The target was a DUF4286 domain-containing protein: MDGMSLYIVQTNAVEGRDDEFNEWYDSTHVPDVLSIDGFESAQRFKRSTALDQPDVPTPPYEYSVLYEVSGDPVAAIDRLRAAVVGGRIELTDAMVPGSGSLLLTSLGSKVLASNRGD

The starting design was a 68-residue minibinder: SDEFEKRLKKLFKKFSPEDTEEILKAYADGNIAKFEKLVKEGYDDPKDAEEFLKEFKEAANDFFNQNQ

In silico complex, binder last:
Amino acid sequence: MDGMSLYIVQTNAVEGRDDEFNEWYDSTHVPDVLSIDGFESAQRFKRSTALDQPDVPTPPYEYSVLYEVSGDPVAAIDRLRAAVVGGRIELTDAMVPGSGSLLLTSLGSKVLASNRGD
Amino acid sequence: SDEFEKRLKKLFKKFSPEDTEEILKAYADGNIAKFEKLVKEGYDDPKDAEEFLKEFKEAANDFFNQNQ
Repeated sequence: MDGMSLYIVQTNAVEGRDDEFNEWYDSTHVPDVLSIDGFESAQRFKRSTALDQPDVPTPPYEYSVLYEVSGDPVAAIDRLRAAVVGGRIELTDAMVPGSGSLLLTSLGSKVLASNRGD
Repeated sequence: SDEFEKRLKKLFKKFSPEDTEEILKAYADGNIAKFEKLVKEGYDDPKDAEEFLKEFKEAANDFFNQNQ
């Protein structure tokens, strides 16, 4: 984790096509992104409803992927953009067009729980 | 997307299909130096090439943000 950035992408599946979207994302998209220099790992997440509150608007995205990026993260994202725009990344029509994304830079090493009891 | 294709058609109108394919391949391969060189060779006035590059980058960013 030292020296790595985190690139977070949030998306939605087309209504009724979650299985198709998730299969593409897991089997095709993540491997394609990880083939781009600088993208070192990926972990996918689905939004949980466990903390939803009746009068609070829900977040707009149901799925997230967290990519660890080594080196210059802007250069890595530039390479990914070129691949997507240039047609080297296979796309799906099971994804709603539009995403949220966030680039985070490290403030320090990953800290693990080391003094938790049993 | 339909909007991205329209933006590219308008942007590449002066270029032949063969030159368009070569320029886009250079970009897709990540060879930005070649991409920019080929665009600049298409214009006598450097300011026109700079405008092309700016508009292409905007279209590319928009498409990327819709498809990642």

The target's site combined a helical face, running from Ile77 to Gly86, with an adjoining patch made up of Tyr7, Val9, His29 and residues between Arg88 and Ser101. The binder laid helices 1, 2 and 4 against the helical face and reached into the patch with its C-terminus. All structures and effects described here were computed, and none was measured experimentally.

Step 1 combined A28R, N65K and N67Y. Binder Ala28 had touched target Gly86 and Arg88, while Asn65 hydrogen-bonded through its backbone to target Ser99 and Asn67 rested on target Leu91. With all three, predicted affinity fell. No reliable binding pose emerged, so the responsible mutation could not be identified.

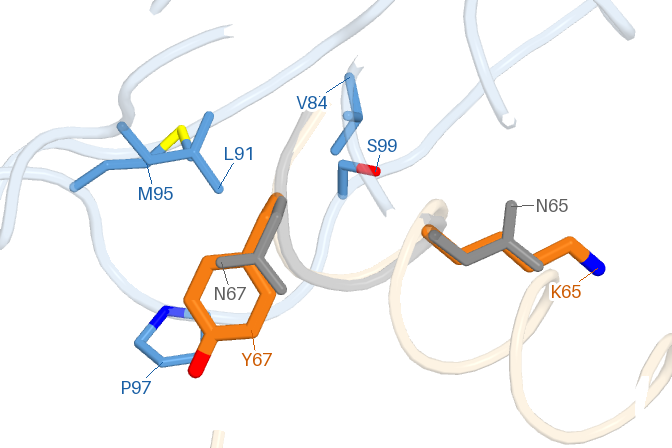
N67Y and N65K near target Leu91, Met95, Pro97 and Ser99, with old side chains gray, new ones orange and target residues blue. Here and below, any dashes link polar atoms that lie close in one sampled model; some don't hold up in repeat predictions, and the text doesn't count them.

Step 2 tried Q68Y on the starting design, whose terminal glutamine lay against target Val9 and hydrogen-bonded to Tyr7, Tyr25, His29 and Ser99. Applied to this binder, it was predicted to be detrimental. The variant could not be placed with confidence, leaving the cause unclear.

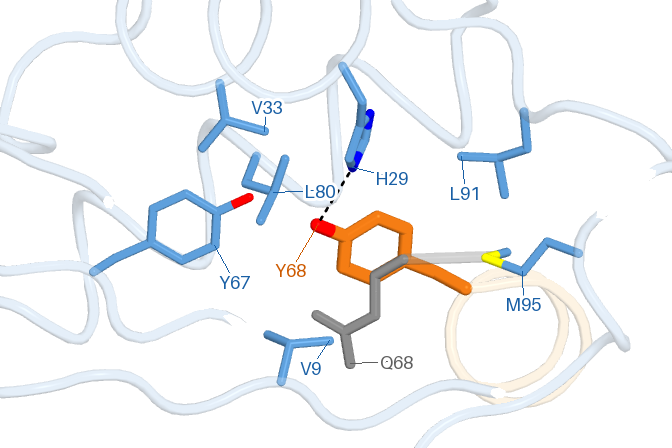
Q68Y among the target's Val9, His29, Leu80, Leu91 and Met95.

Step 3 made N67Y alone, replacing the asparagine beside target Leu91. The variant showed essentially unchanged predicted binding and was not kept. The ring reached target Met95 and Pro97 as well as Leu91, but that extra nonpolar contact was apparently insufficient by itself.

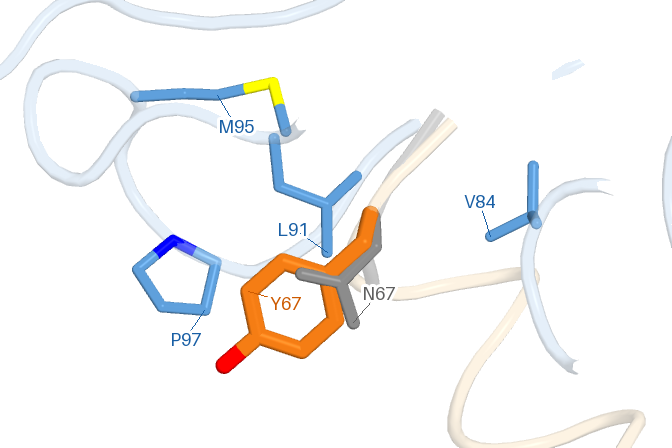
N67Y beside target Val84, Leu91, Met95 and Pro97.

Step 4 introduced Q66W, where the glutamine had leaned on target Pro97 and bonded to the Gly98 backbone through both main chain and side chain. With tryptophan, expected affinity dropped sharply. No dependable pose was found, perhaps because a bulky indole could not reproduce that close polar fit.

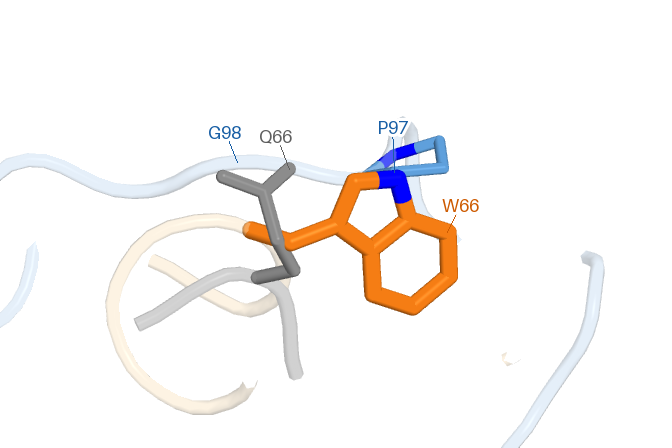
Q66W overlaid on the earlier pose, beside target Pro97 and Gly98.

Step 5 brought together I32M, N67Y and Q68Y. Binder Ile32 had no stable contact, Asn67 touched target Leu91, and Gln68 held its hydrogen bonds around target Tyr7 and Ser99. The combination was predicted to be beneficial and became the current lead.

Binder Tyr67 covered target Leu91, Met95 and Pro97, while Met32 only grazed target Ala82. The binder's Tyr68 nestled among target Val9, His29, Leu80 and Val84 and hydrogen-bonded to His29, its backbone bonding to Tyr7, Ser99 and Ser101. Among other adjustments, binder Phe56 came onto target Val85. Since neither tyrosine had helped alone, the two may have seated each other in this largely nonpolar patch, though a contribution from Met32 could not be excluded.

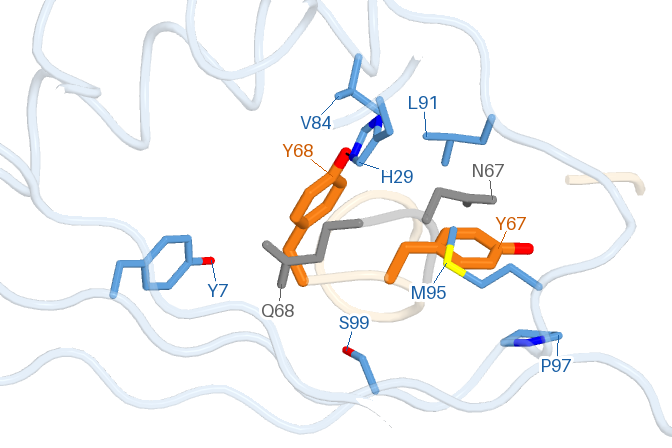
Q68Y and N67Y with target Tyr7, His29, Val84, Leu91, Met95, Pro97 and Ser99.

Step 6 applied A28Q, Y67W and Y68E to that lead, changing the alanine by target Gly86 and both tyrosines in the patch. The variant showed far poorer modelled binding and had no trustworthy pose. Placing a carboxylate among nonpolar residues was one plausible cost, but the mutations were not separated.

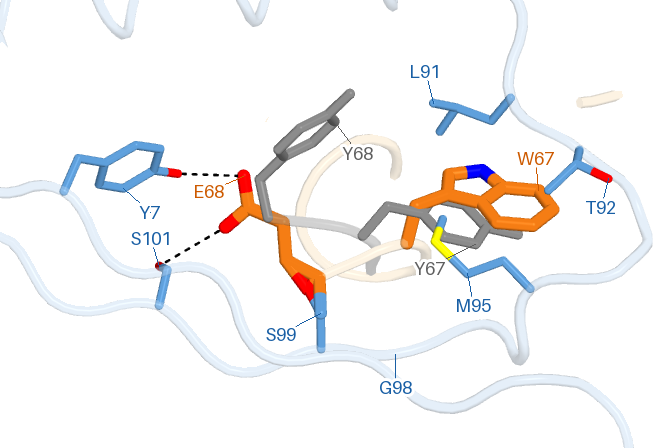
Y68E and Y67W near target Tyr7, Leu91, Met95 and Ser99.

Step 7 made F64M, replacing a ring that lay across target Ile77, Leu80, Arg81 and Val84. With methionine there, computed affinity fell steeply. The binder could no longer be placed reliably, suggesting that a flexible hydrophobic chain was no substitute for a broad, rigid ring.

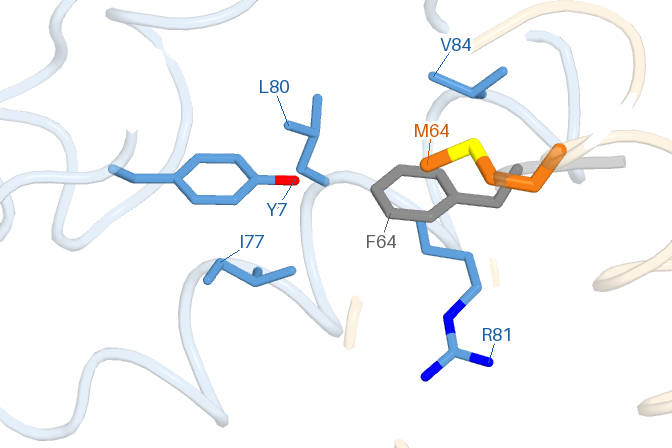
F64M with target Tyr7, Ile77, Leu80, Arg81 and Val84.

Step 8 tested N61S, shortening a residue that hydrogen-bonded to target Arg81. It was predicted to be roughly neutral and was not carried forward. Serine made no lasting contact, so the original bond was probably worth little.

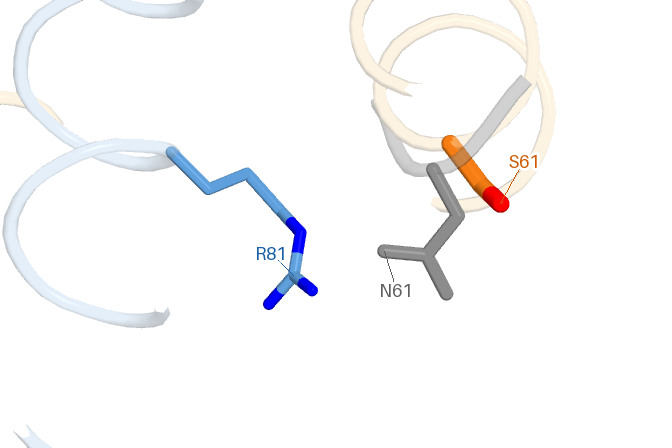
N61S beside target Arg81.

Step 9 combined A28Q, F64Q and Y67V, at positions that had touched target Gly86, the helical face around Leu80 and the loop around Met95, respectively. The variant showed much weaker predicted binding, with no credible pose. Losing two aromatic surfaces was a likely reason, although the glutamine at position 28 may also have mattered.

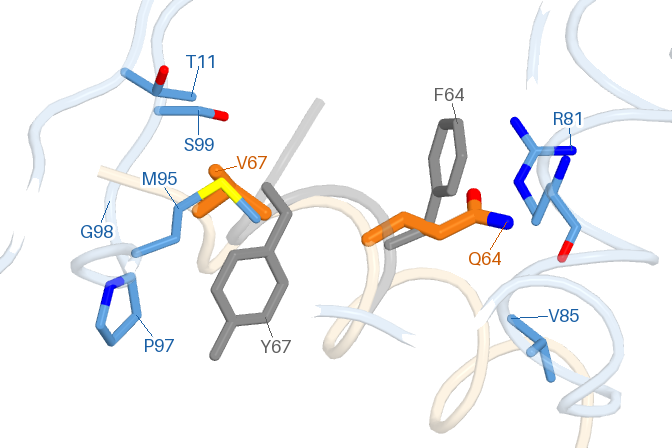
Y67V and F64Q overlaid on the earlier pose, near target Arg81, Val85, Met95 and Pro97.

Step 10 made R7E, A28R and Y68Q. Binder Arg7 had no persistent contact, Ala28 met target Gly86 and Arg88, and Tyr68 occupied the patch. With these mutations, expected affinity fell a long way. Binder Arg28 still touched target Gly86 but lacked the backbone bond to Arg88. The restored glutamine bonded to target Tyr7 and Ser99 without reaching Leu80 or Val84, and binder Phe56 and Gln66 also lost contacts. The missing ring and the larger residue at position 28 could both have contributed.

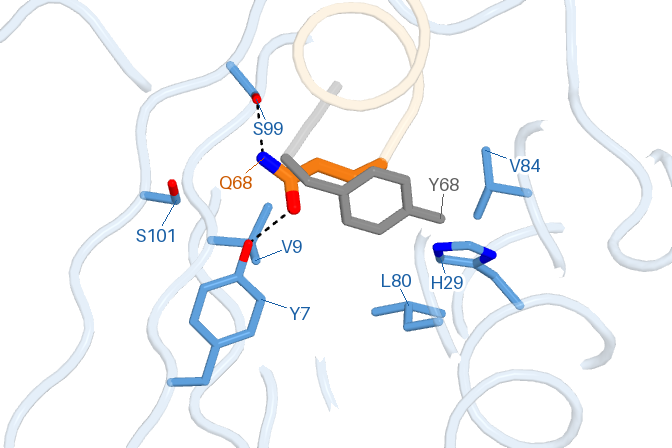
Y68Q among target Tyr7, Val9, His29, Leu80, Val84, Ser99 and Ser101.

Step 11 tried A28E alone. The alanine had sat against target Gly86, with a backbone hydrogen bond to Arg88. Applied to the current lead, the mutation was predicted to be strongly detrimental. Yet glutamate touched both target residues, bonded to the Arg88 backbone and formed a salt bridge with its side chain. These contacts did not explain the loss, though crowding or the cost of desolvating a charge might have.

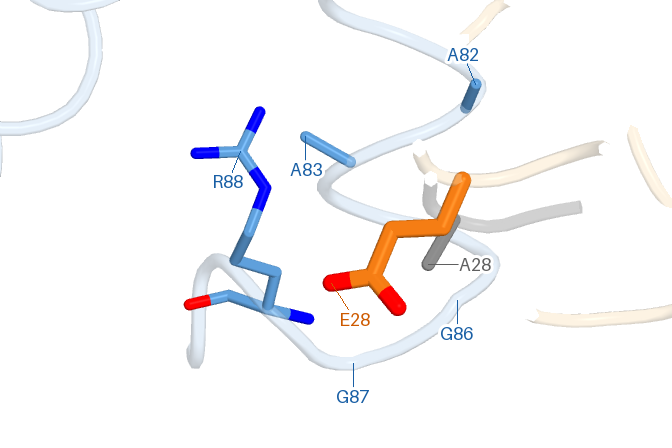
A28E near target Ala82, Ala83, Gly86, Gly87 and Arg88.

Step 12 joined F4L, N61H and Y68F. Binder Phe4 had rested on target Val85, while the side chains of Asn61 and Tyr68 bonded to target Arg81 and His29, respectively. The variant showed far poorer computed binding, and its pose was uncertain. Removing the tyrosine hydroxyl may have hurt, but that change was not isolated.

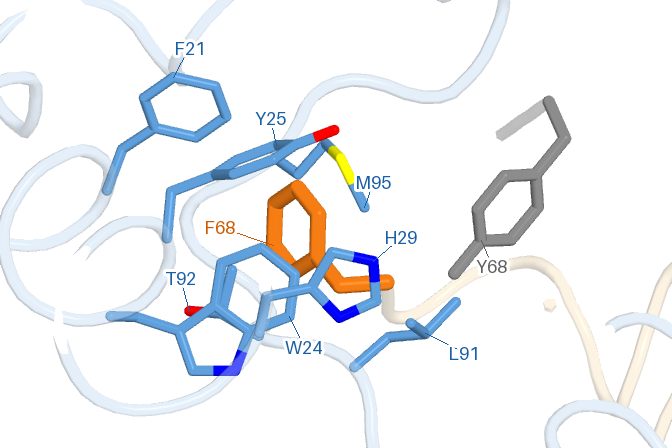
Y68F overlaid on the earlier pose, near target Trp24, Tyr25, His29, Leu91 and Met95.

Step 13 made Y27I in helix 2, where the tyrosine had covered target Ala82 and Val85. With isoleucine, predicted affinity declined. The new side chain only brushed those residues and target Gly86, and was presumably too short to span the gap.

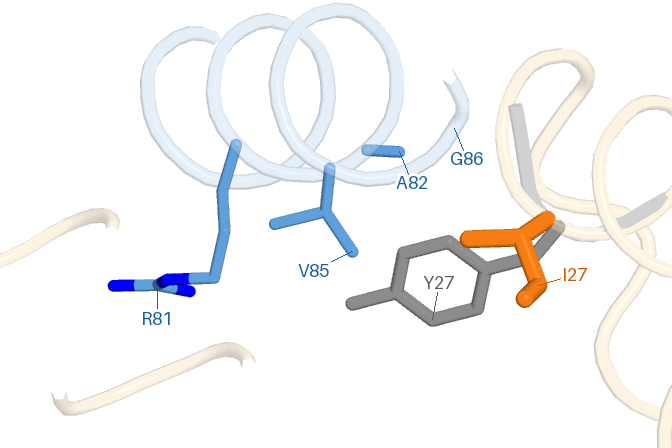
Y27I facing target Arg81, Ala82, Val85 and Gly86.

Step 14 tested Y68L, replacing the ring lodged among target Val9, His29, Leu80 and Val84. It was predicted to be very harmful to binding, and no convincing pose remained. Hydrophobicity alone seemed inadequate here, as leucine offered neither the ring's reach nor its hydroxyl.

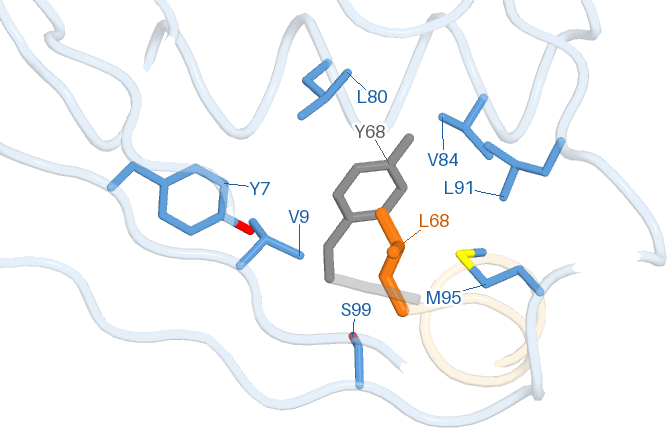
Y68L with target Tyr7, Val9, Leu80, Val84 and Leu91.

Step 15 introduced G30Y at a binder loop position that had no regular contact with the target. The variant showed better predicted binding and became the current lead. The tyrosine lay against target Asp78, Arg79 and Ala82, probably helping by extending the interface along the helix with no loss of existing contacts.

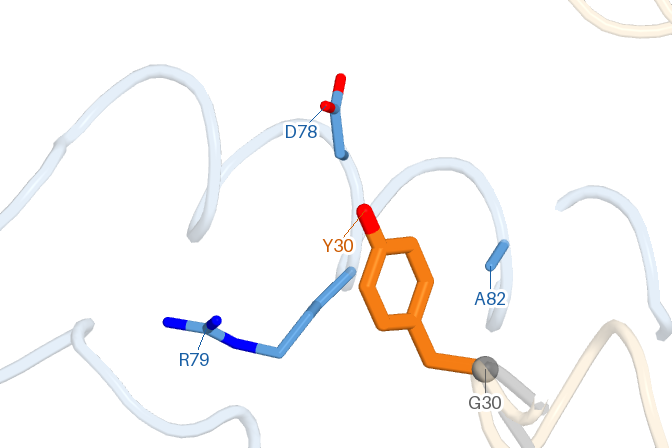
G30Y beside target Asp78, Arg79 and Ala82.

Step 16 made D29E, lengthening an aspartate that formed a salt bridge with target Arg88. With glutamate, expected affinity held about steady, and the lead stayed as it was. The salt bridge disappeared, as did the backbone bond from binder Ala28 to the same arginine, while binder Phe63 gained contact with target Val84. Either those polar links were minor or the new packing offset them.

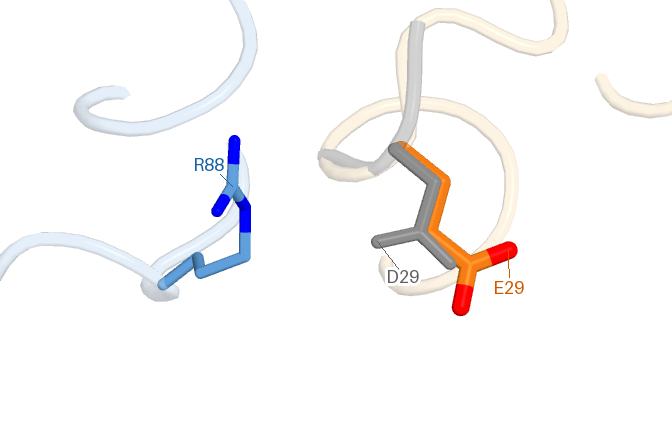
D29E near target Arg88.

Step 17 tried F64D, again at the ring spanning target Ile77, Leu80, Arg81 and Val84. It was predicted to be severely detrimental. Aspartate found no stable partner, the binder shifted, and its Ala28, Asn61 and Gln66 each lost an interaction. A short, charged group likely left this mostly nonpolar surface without an anchor.

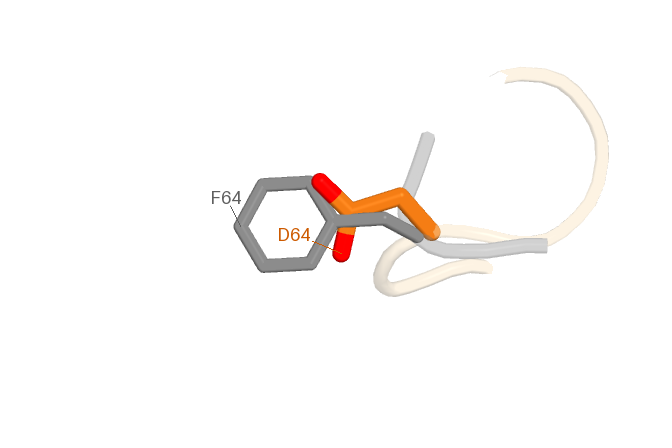
F64D, with the earlier binder overlaid on the new pose.

Step 18 made A28G, removing the methyl group from the residue that met target Gly86 and Arg88. The variant showed improved modelled binding and became the current lead. Glycine skimmed target Ala82, Ala83, Gly86 and Arg88, and binder Phe63 settled against target Val84. Less bulk may have let the helices seat better, consistent with the poorer predictions for every variant with a larger residue here.

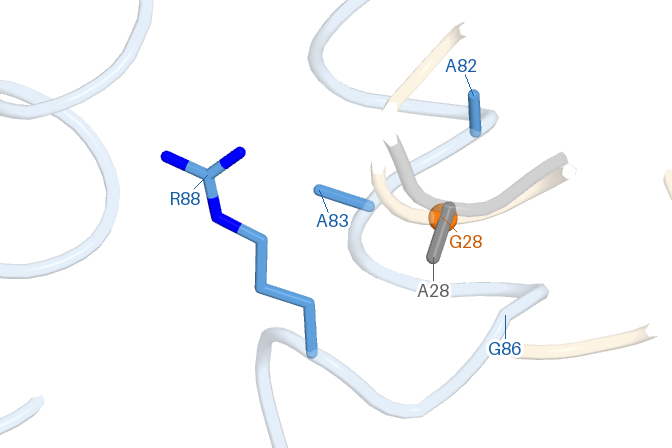
A28G facing target Ala82, Ala83, Gly86 and Arg88.

Step 19 tested F56V in helix 4, where the phenylalanine had pressed on target Val85. With valine, computed affinity dropped greatly, and the mutation was discarded. The smaller side chain lost touch with the target, and binder Asn65 lost its backbone bond to target Ser99. Binder Phe4 picked up contact with target Val85, which apparently did not make up for the missing ring.

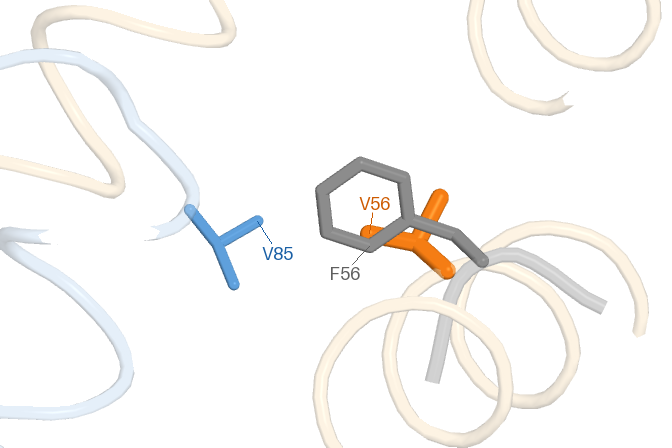
F56V beside target Val85.

The best design was the lead from step 18, which carried A28G, G30Y, I32M, N67Y and Q68Y and was predicted to bind far better than the start, with a confidently modelled interface: SDEFEKRLKKLFKKFSPEDTEEILKAYGDYNMAKFEKLVKEGYDDPKDAEEFLKEFKEAANDFFNQYY

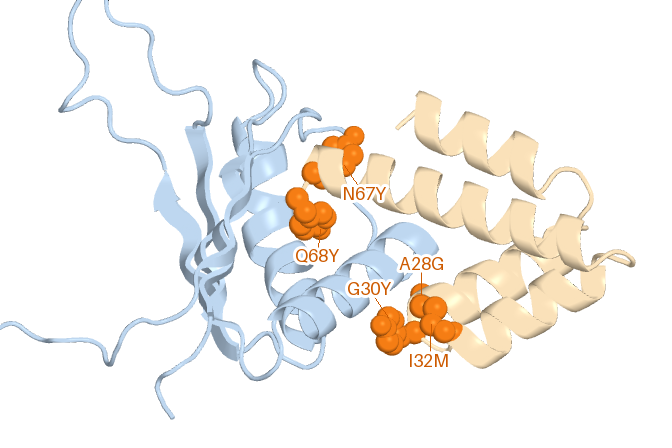
The final complex, with the target pale blue, the binder pale orange and side chains that differ from the start as orange spheres.

Overall, the predictions favored aromatic coverage of the target's helical face: binder Phe64 across target Ile77, Leu80, Arg81 and Val84, Phe56 on target Val85, Tyr27 over target Ala82 and Val85, and Tyr30 by target Asp78 and Arg79. In the adjoining patch they favored tyrosines at both binder positions 67 and 68, which improved the design only when introduced together, alongside Met32. They also favored keeping binder Gln66 against the target loop at Pro97 to Ser99, and placing glycine at position 28, opposite target Gly86.

The polar contacts of binder Asn61 and Asp29 with target arginines appeared dispensable. What the predictions advised against was bulk or charge at binder position 28, even with a salt bridge on offer, tryptophan at 66, and trading the interface rings for aliphatic or polar side chains.